Worked example: a minibinder on a SarA/Rot-family regulator

The surface covered here is a largely greasy patch formed by helices near both ends of the target chain, with charged residues around it. The target is a transcriptional regulator of the SarA/Rot family from Bacillales, and the sequence shown may be only one domain of it. The binder is a 73-residue minibinder that lays its first and third helices on this patch. All structures and all outcomes below are computed predictions; none has been confirmed by measurement.

Target sequence: MKSEFVLSFEELYILVYIYKGEKDCYNVKDIIKQSKFKPYYISKAVQHLKEKGLISKKRNDKDERTVAIQVSKLQHKKIKHLLMEIEAEIL

Starting binder sequence: DKKEIEYEAAKIFAIFLITGNEDVLNLLKQMKKQVEEEDEDPELIEQFDQMIELAEDFIKKKKKKKKKKKKKN

Here is the predicted structure of the unmutated complex.
Amino acid sequence: MKSEFVLSFEELYILVYIYKGEKDCYNVKDIIKQSKFKPYYISKAVQHLKEKGLISKKRNDKDERTVAIQVSKLQHKKIKHLLMEIEAEIL
Amino acid sequence: DKKEIEYEAAKIFAIFLITGNEDVLNLLKQMKKQVEEEDEDPELIEQFDQMIELAEDFIKKKKKKKKKKKKKN
């Protein structure tokens, strides 16, 4: 939540969740439950990742409490590249 | 400075989740100690605690599976 250009704990957690899950669609509710981060921070992280172009949001018109993340093939590639660069920097 | 600590910690945690490397978890724990000694920011410490708890639970689950497999007569 600190700065728009700095990836937060929650943003990186979500990216890794997507990277390891290898799915095209995720429920934000499941990410919140597994992470045990506060829902507000996860919701802000999802919005920030969307603004960066790394994910897309999909809303359920019937129930806005259920927000889904959609990840294109290109977005998966961007996420993988970002995480691999971070791994090389750390390790 | 605080922003830099958060970003470095987040990167280290992400790499632990990808690799399962316990040395990476130790780096995260060292960073938490420094925050406790220098800044004592409760929100940041809570984030470290949450990430470390998740990481340690992951490690404990892996350890338990290994022990079960070795207990044969």
């Amino acid at each position: 939540m600190k700065s728009e250009f700095v990836l937060s704990f929650e943003e990186l957690y979500i990216l890794v969740y997507i990277y390891k899950g290898e799915k095209d669609c995720y429920n934000v509710k499941d990410i919140i439950k597994q992470s045990k981060f506060k829902p507000y921070y996860i919701s802000k992280a999802v919005q920030h990742l969307k603004e960066k172009g790394l994910i897309s949001k999909k809303r359920n018109d019937k129930d806005e409490r259920t927000v889904a993340i959609q990840v294109s093939k290109l977005q998966h590639k961007k996420i993988k590249h970002l995480l691999m660069e971070i791994e090389a920097e750390i390790l | 400075d605080k922003k830099e600590i958060e970003y470095e910690a987040a990167k280290i945690f992400a790499i632990f989740l990808i690799t399962g490397n316990e040395d990476v978890l130790n780096l995260l724990k060292q960073m938490k100690k420094q925050v406790e000694e220098e800044d004592e920011d409760p929100e940041l410490i809570e984030q470290f605690d949450q990430m470390i708890e998740l990481a340690e639970d992951f490690i404990k689950k892996k350890k338990k599976k290994k022990k079960k497999k070795k207990k044969k007569n």

In the starting model, the binder's helix 1 does most of the work. Its Y7 rests on the target's V6 and L7, I12 meets I90, I15 lies against I86 and E87, and I18 fills a space between V16, Y19 and L83. L17 packs on the target's Y13, and its backbone hydrogen-bonds to K20. Two salt bridges add charge pairing: binder E6 with target K2, and binder K11 with target E89. Binder E8, however, sits near E89, a like charge. From helix 3, M51 reaches the target's F9. This design is the first incumbent. Each new design changes the current incumbent, and replaces it only if predicted to bind better.

1. A10Y is expected to weaken binding, and by a wide margin. A10 is on helix 1, where its small side chain only grazes the target's S8, F9 and L12. The model does not place Y10 reliably, so no new contacts can be read. The likely reason is size: a large ring replaces a methyl group close to the target. The incumbent stays.

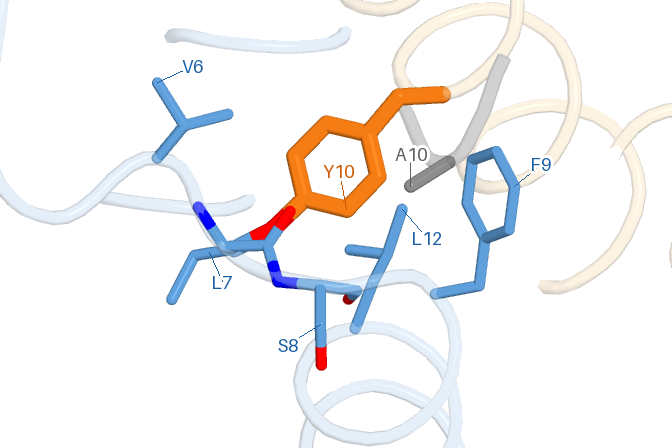
Close-up of A10Y near the target's S8, F9 and L12, with the old side chain in gray, the new one in orange and the target's residues in blue. In every panel, a dashed line is a polar contact in that particular model; the text counts only contacts that most of the models share.

2. From what the model says, A10E likely diminishes binding, again by a large amount. The same alanine, lightly touching S8, F9 and L12, gives way to a longer, negatively charged side chain whose position is not modelled with confidence. Bulk, charge or both may be at fault, since F9 and L12 offer a carboxylate no partner. The incumbent is unchanged.

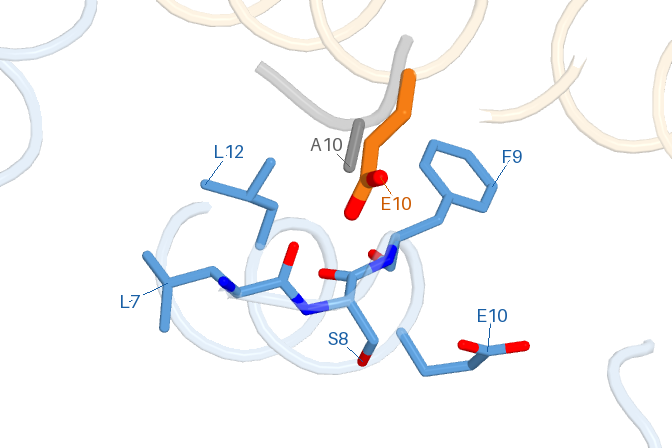
Close-up of A10E beside the target's S8, F9 and L12.

3. Incorporating I18N and L54Y together is predicted to reduce affinity. I18, on helix 1, packs on the target's V16, Y19 and L83; L54, on helix 3, makes slight contact with S35. Neither new side chain has a dependable pose. Polar N18 probably suits the greasy V16 and L83 poorly, but the two mutations are not separated, so neither can be assigned the loss. The incumbent remains.

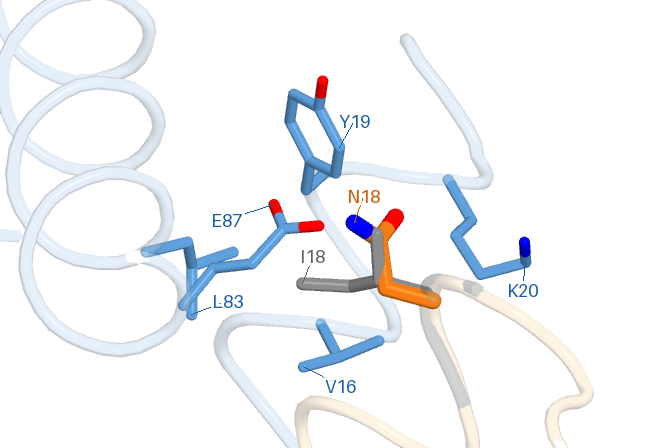
Close-up of I18N, one of two mutations in this design, near the target's V16, Y19 and L83.

4. A9K with E43M — predicted effect: unfavorable for binding. A9 is on helix 1 and E43 on helix 3, and neither has a steady contact with the target beforehand. The new lysine and methionine are not placed reliably either. The contacts therefore do not explain the result, nor show which mutation matters. Neither is carried forward.

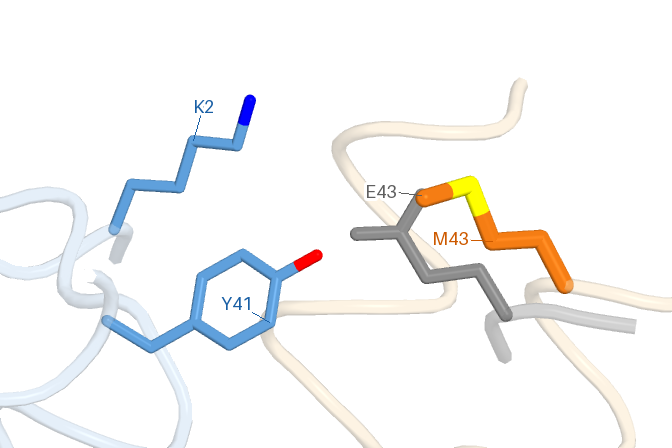
Close-up of E43M, made together with A9K, with the target's K2 and Y41.

5. The modelled interface of A10V is likely much worse than that of the incumbent. Valine is nonpolar, like the alanine it replaces beside S8, F9 and L12, and only modestly larger. Its pose is uncertain, but the result suggests that even a little extra bulk is poorly accommodated at position 10. The incumbent keeps A10.

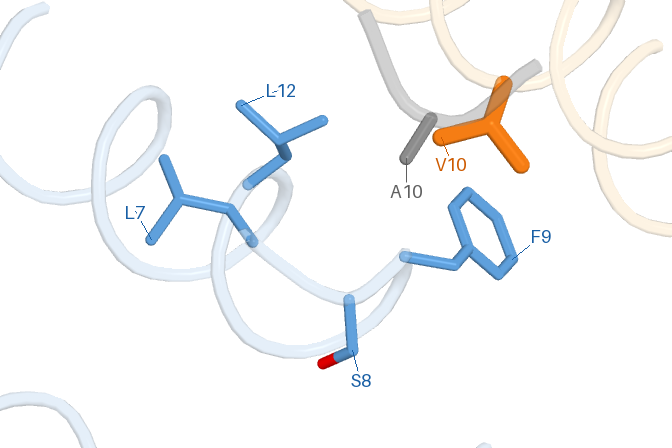
Close-up of A10V against the target's S8, F9 and L12.

6. When introduced into this binder together, A10V and I18W are predicted to impair binding to the target severely. Valine again replaces the alanine near F9, while tryptophan replaces the isoleucine that packs on V16, Y19 and L83. Neither new residue is confidently placed. A10V alone already carries a large predicted loss, so this pair says little about I18W. The incumbent stands.

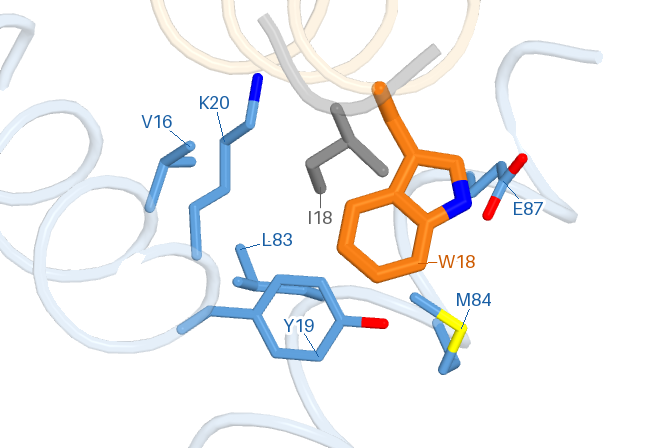
Close-up of I18W from the paired design, laid onto the earlier design's pose, near the target's V16, Y19 and L83.

7. I15V is expected to improve binding. On helix 1, I15 packs on the target's I86 and E87; V15 keeps both and also reaches I90 and L91. K11 gains packing on E89 and I90, while I18 loses its contact with Y19. The smaller side chain may let this part of the helix fit more closely against the target's C-terminal end. The design with V15 becomes the incumbent.

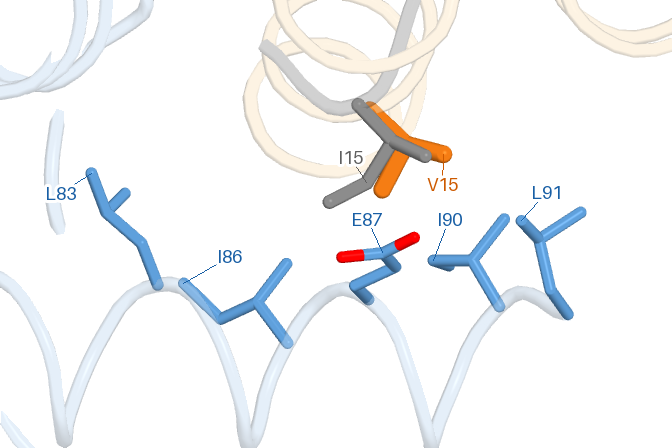
Close-up of I15V with the target's I86, E87, I90 and L91.

8. From what the model says, E46D with Q47M likely has no effect on binding. Both positions are on helix 3. E46 only brushes the target's K38, and the shorter D46 loses even that. Q47 packs on F9, whereas M47 just grazes it. Binder F13 gains packing on F9, which may offset the loss. The incumbent keeps E46 and Q47.

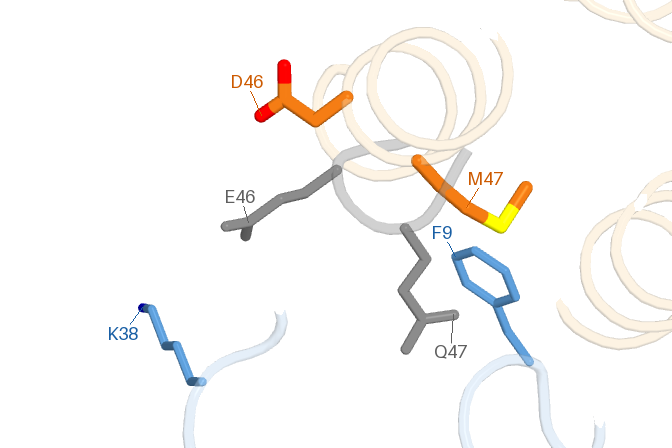
Close-up of E46D and Q47M near the target's K38 and F9.

9. Incorporating A10S is predicted not to alter affinity appreciably. A10 now packs on the target's F9, and S10 does the same. Around it, F13 gains contact with F9, while A14 loses L12 and Q47 loses F9. Serine is nearly as small as alanine, which probably explains why it is tolerated here. With no predicted gain, the incumbent retains alanine.

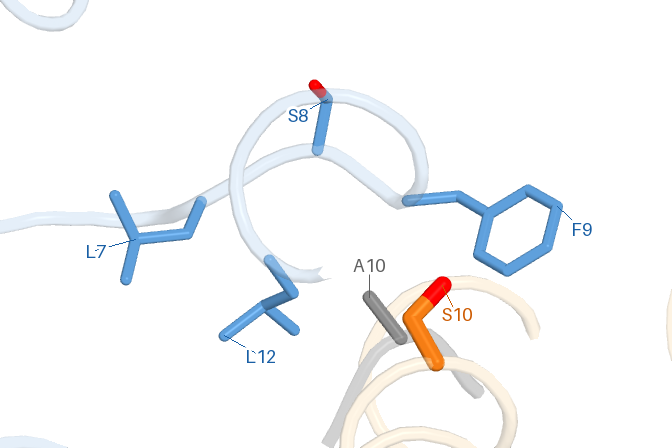
Close-up of A10S beside the target's F9 and L12.

10. I18W — predicted effect: unfavorable for binding. Tested alone in the V15 background, tryptophan trades the isoleucine's packing on V16 for contacts with Y19, L83, M84 and E87. K11 stops packing on E89, and Q47 loses F9, though F13 gains it. More contacts at position 18 do not bring a better prediction; the large ring system may disturb the fit around it. The incumbent keeps I18.

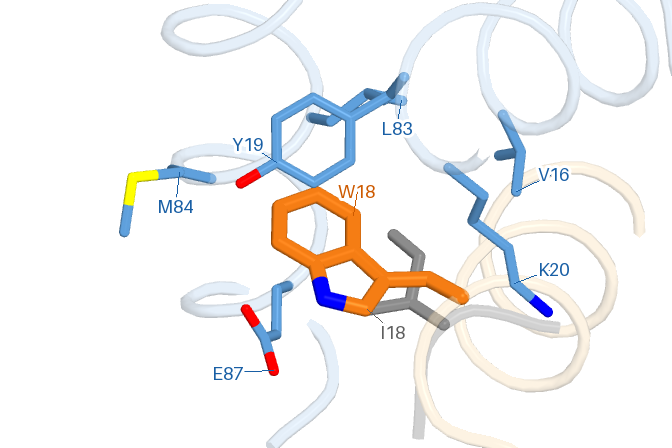
Close-up of I18W with the target's V16, Y19, L83, M84 and E87.

11. The modelled interface of K3G is likely equal to that of the incumbent. K3 lies near the start of helix 1 and has no steady contact with the target; neither does G3. Removing the whole charged side chain therefore takes nothing visible from the interface, in keeping with the unchanged prediction. The incumbent still carries K3.

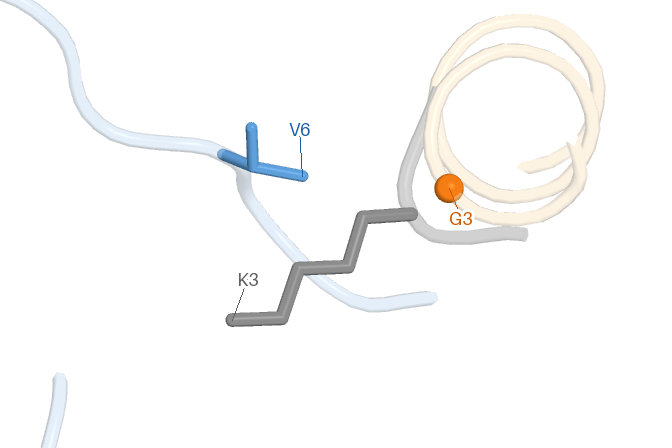
Close-up of K3G, with the target's V6 for reference.

12. When introduced into this binder, I18L is predicted to improve binding to the target. I18 in the incumbent packs on V16; L18 keeps that contact and adds Y19 and L83. F13 also gains packing on F9, while Q50 on helix 3 loses F37. Leucine has the same size and greasiness as isoleucine but a different branching, which probably fills this nonpolar site better. The design with V15 and L18 is the new incumbent.

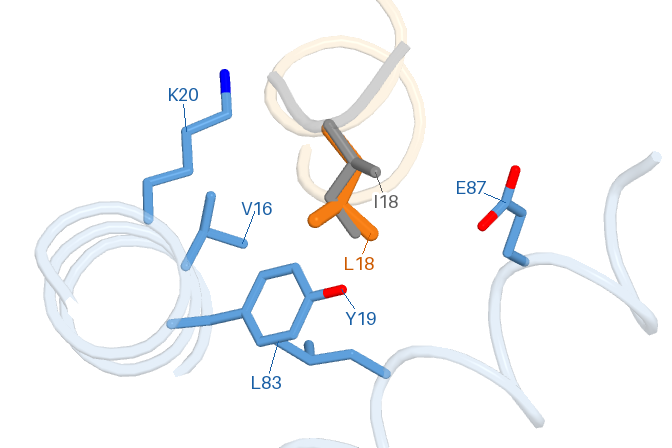
Close-up of I18L against the target's V16, Y19 and L83.

13. F13L is expected to weaken binding. F13, on helix 1, packs on the target's F9 and Y13. L13 stays greasy and holds F9 but loses Y13. L54 gains F9 while Q47 loses it. The likely cost is the aromatic ring, which suits two aromatic neighbors. The incumbent keeps F13.

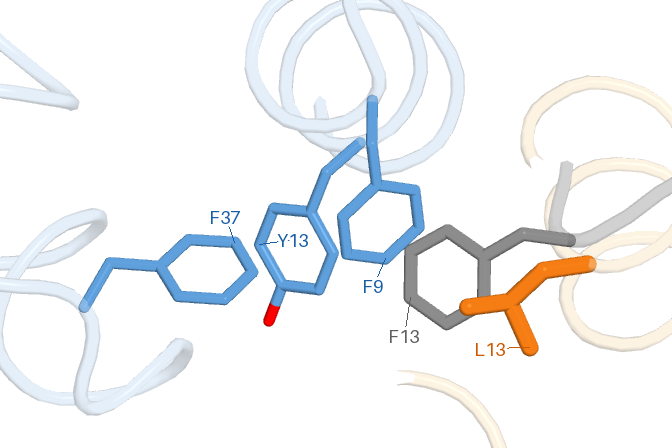
Close-up of F13L near the target's F9 and Y13.

14. From what the model says, F13Y likely diminishes binding. The ring remains, but it gains a polar hydroxyl. Y13 of the binder no longer packs on the target's F9 and only skims the target's own Y13, which L54 also loses. The added polar group probably sits badly among these largely nonpolar surfaces. Phenylalanine stays in the incumbent.

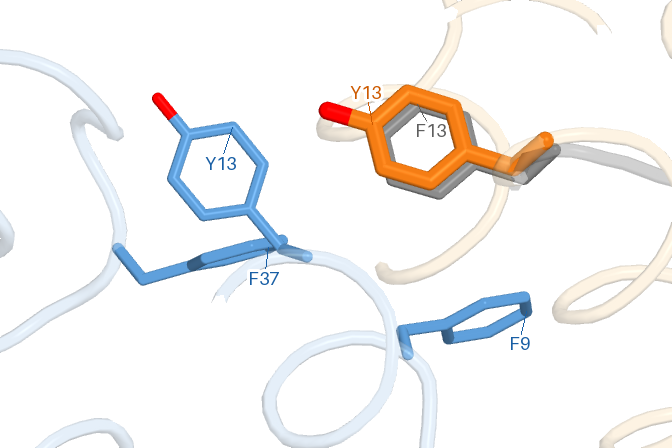
Close-up of F13Y with the target's F9 and Y13.

15. Incorporating K11M is predicted to reduce affinity. K11, on helix 1, packs on the target's I86 and I90 and forms a salt bridge with E89. M11 keeps the two greasy contacts but, being uncharged, cannot pair with E89. Losing that salt bridge is the likely cost, even though L17 gains packing on V16. The incumbent retains K11.

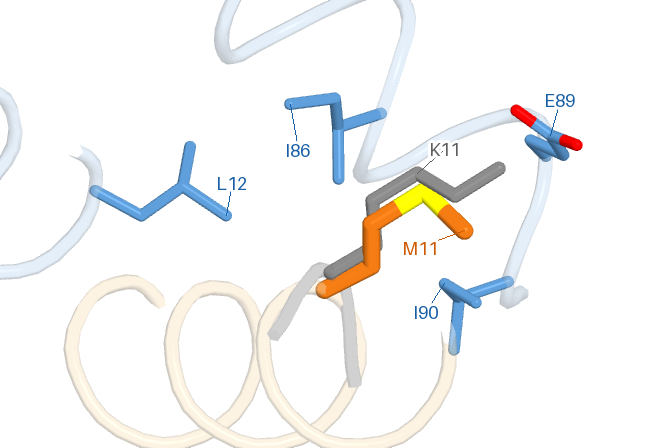
Close-up of K11M with the target's I86, E89 and I90.

16. Y7V — predicted effect: neutral for binding. Y7, toward the start of helix 1, packs on the target's V6 and L7, and its side chain hydrogen-bonds to the backbone of F5. V7 gives up the hydrogen bond and only lightly touches V6. L17 gains packing on V16, which may compensate, but the contacts do not settle why so much can be lost at so little predicted cost. The incumbent keeps Y7.

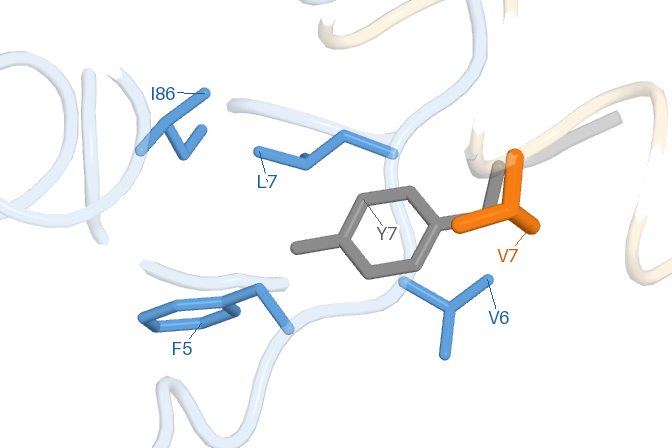
Close-up of Y7V near the target's F5, V6 and L7.

17. The modelled interface of A14Y with D57E is likely much worse than that of the incumbent. A14, on helix 1, packs on the target's L12; D57, on helix 3, just touches K36. Neither replacement is reliably placed. Tyrosine's bulk beside L12 is a plausible cause, since D57E keeps the negative charge, but the pair does not isolate it. Both mutations are dropped.

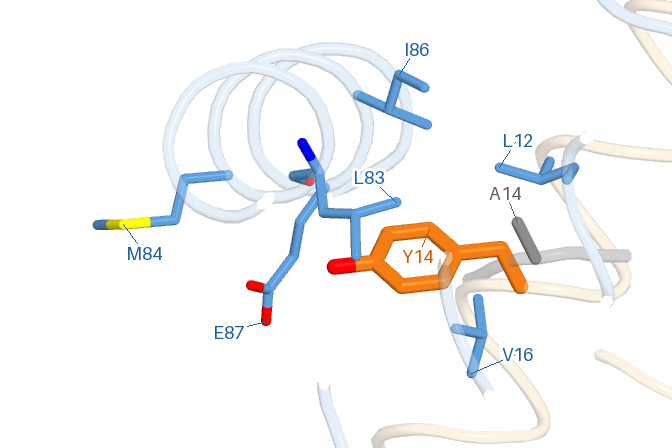
Close-up of A14Y, made together with D57E, near the target's L12.

18. When introduced into this binder, F13Q is predicted to impair binding to the target. Q13 still packs on F9 but loses the target's Y13. Elsewhere, Y7 loses its hydrogen bond to the backbone of F5, and Q47 loses F9. A polar, non-aromatic side chain is probably a poor substitute between two aromatic residues. The incumbent keeps F13.

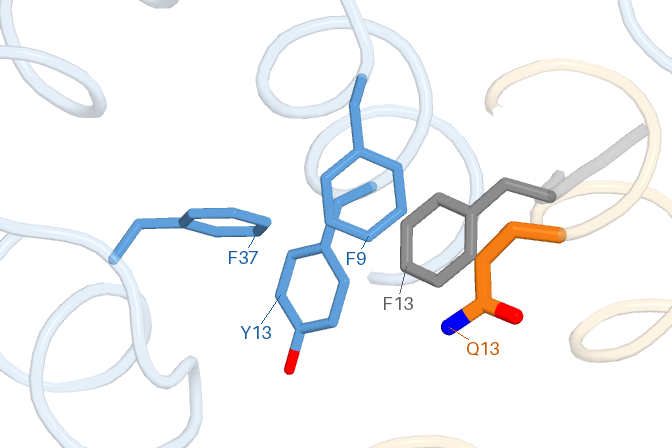
Close-up of F13Q with the target's F9 and Y13.

19. L54V with D57H is expected to improve binding. Both are on helix 3. V54 holds the same target contacts as L54, Y13 and F37, while H57 packs on K36, which D57 barely met. F13 also gains F37, and L17 gains V16. The extra packing may contribute, but the two mutations are not separated. Both are carried forward.

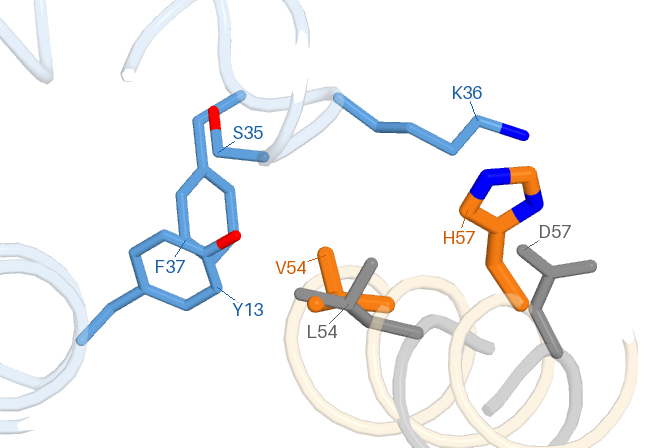
Close-up of L54V and D57H near the target's Y13, K36 and F37.

This last design is the best overall, and is predicted to bind far better than the start. It carries I15V, I18L, L54V and D57H.

Best binder sequence: DKKEIEYEAAKIFAVFLLTGNEDVLNLLKQMKKQVEEEDEDPELIEQFDQMIEVAEHFIKKKKKKKKKKKKKN

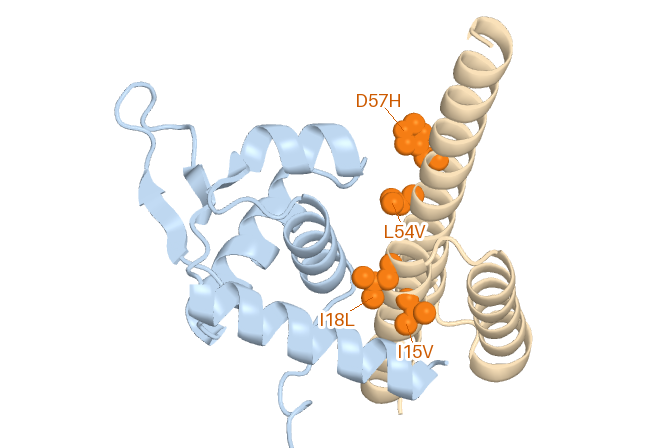
The whole complex, with the target in pale blue, the binder in pale orange and the side chains that differ from the start as orange spheres.

What this target wants, as far as the predictions go, is a helix 1 that is greasy, closely fitted and charged in the right place. They favor valine at position 15, against I86, E87, I90 and L91, and leucine at 18, against V16, Y19 and L83; tryptophan at 18 is disfavored. Position 13 favors phenylalanine beside the target's F9 and Y13: leucine, tyrosine and glutamine all fare worse. Position 11 favors lysine, which can pair with E89 while packing on I86 and I90.

Position 10 needs a very small side chain. Alanine and serine are predicted to serve about equally, while valine, glutamate and tyrosine cost a great deal. Position 14 may share this limit, though its only test came with a second mutation. Position 7 appears forgiving, since valine does about as well as tyrosine. On helix 3, the predictions favor valine at 54 together with histidine at 57, facing Y13, F37 and K36, but cannot say which matters more. Above all, they advise against bulk where helix 1 runs close to F9, and against giving up the ring at 13 or the charge at 11.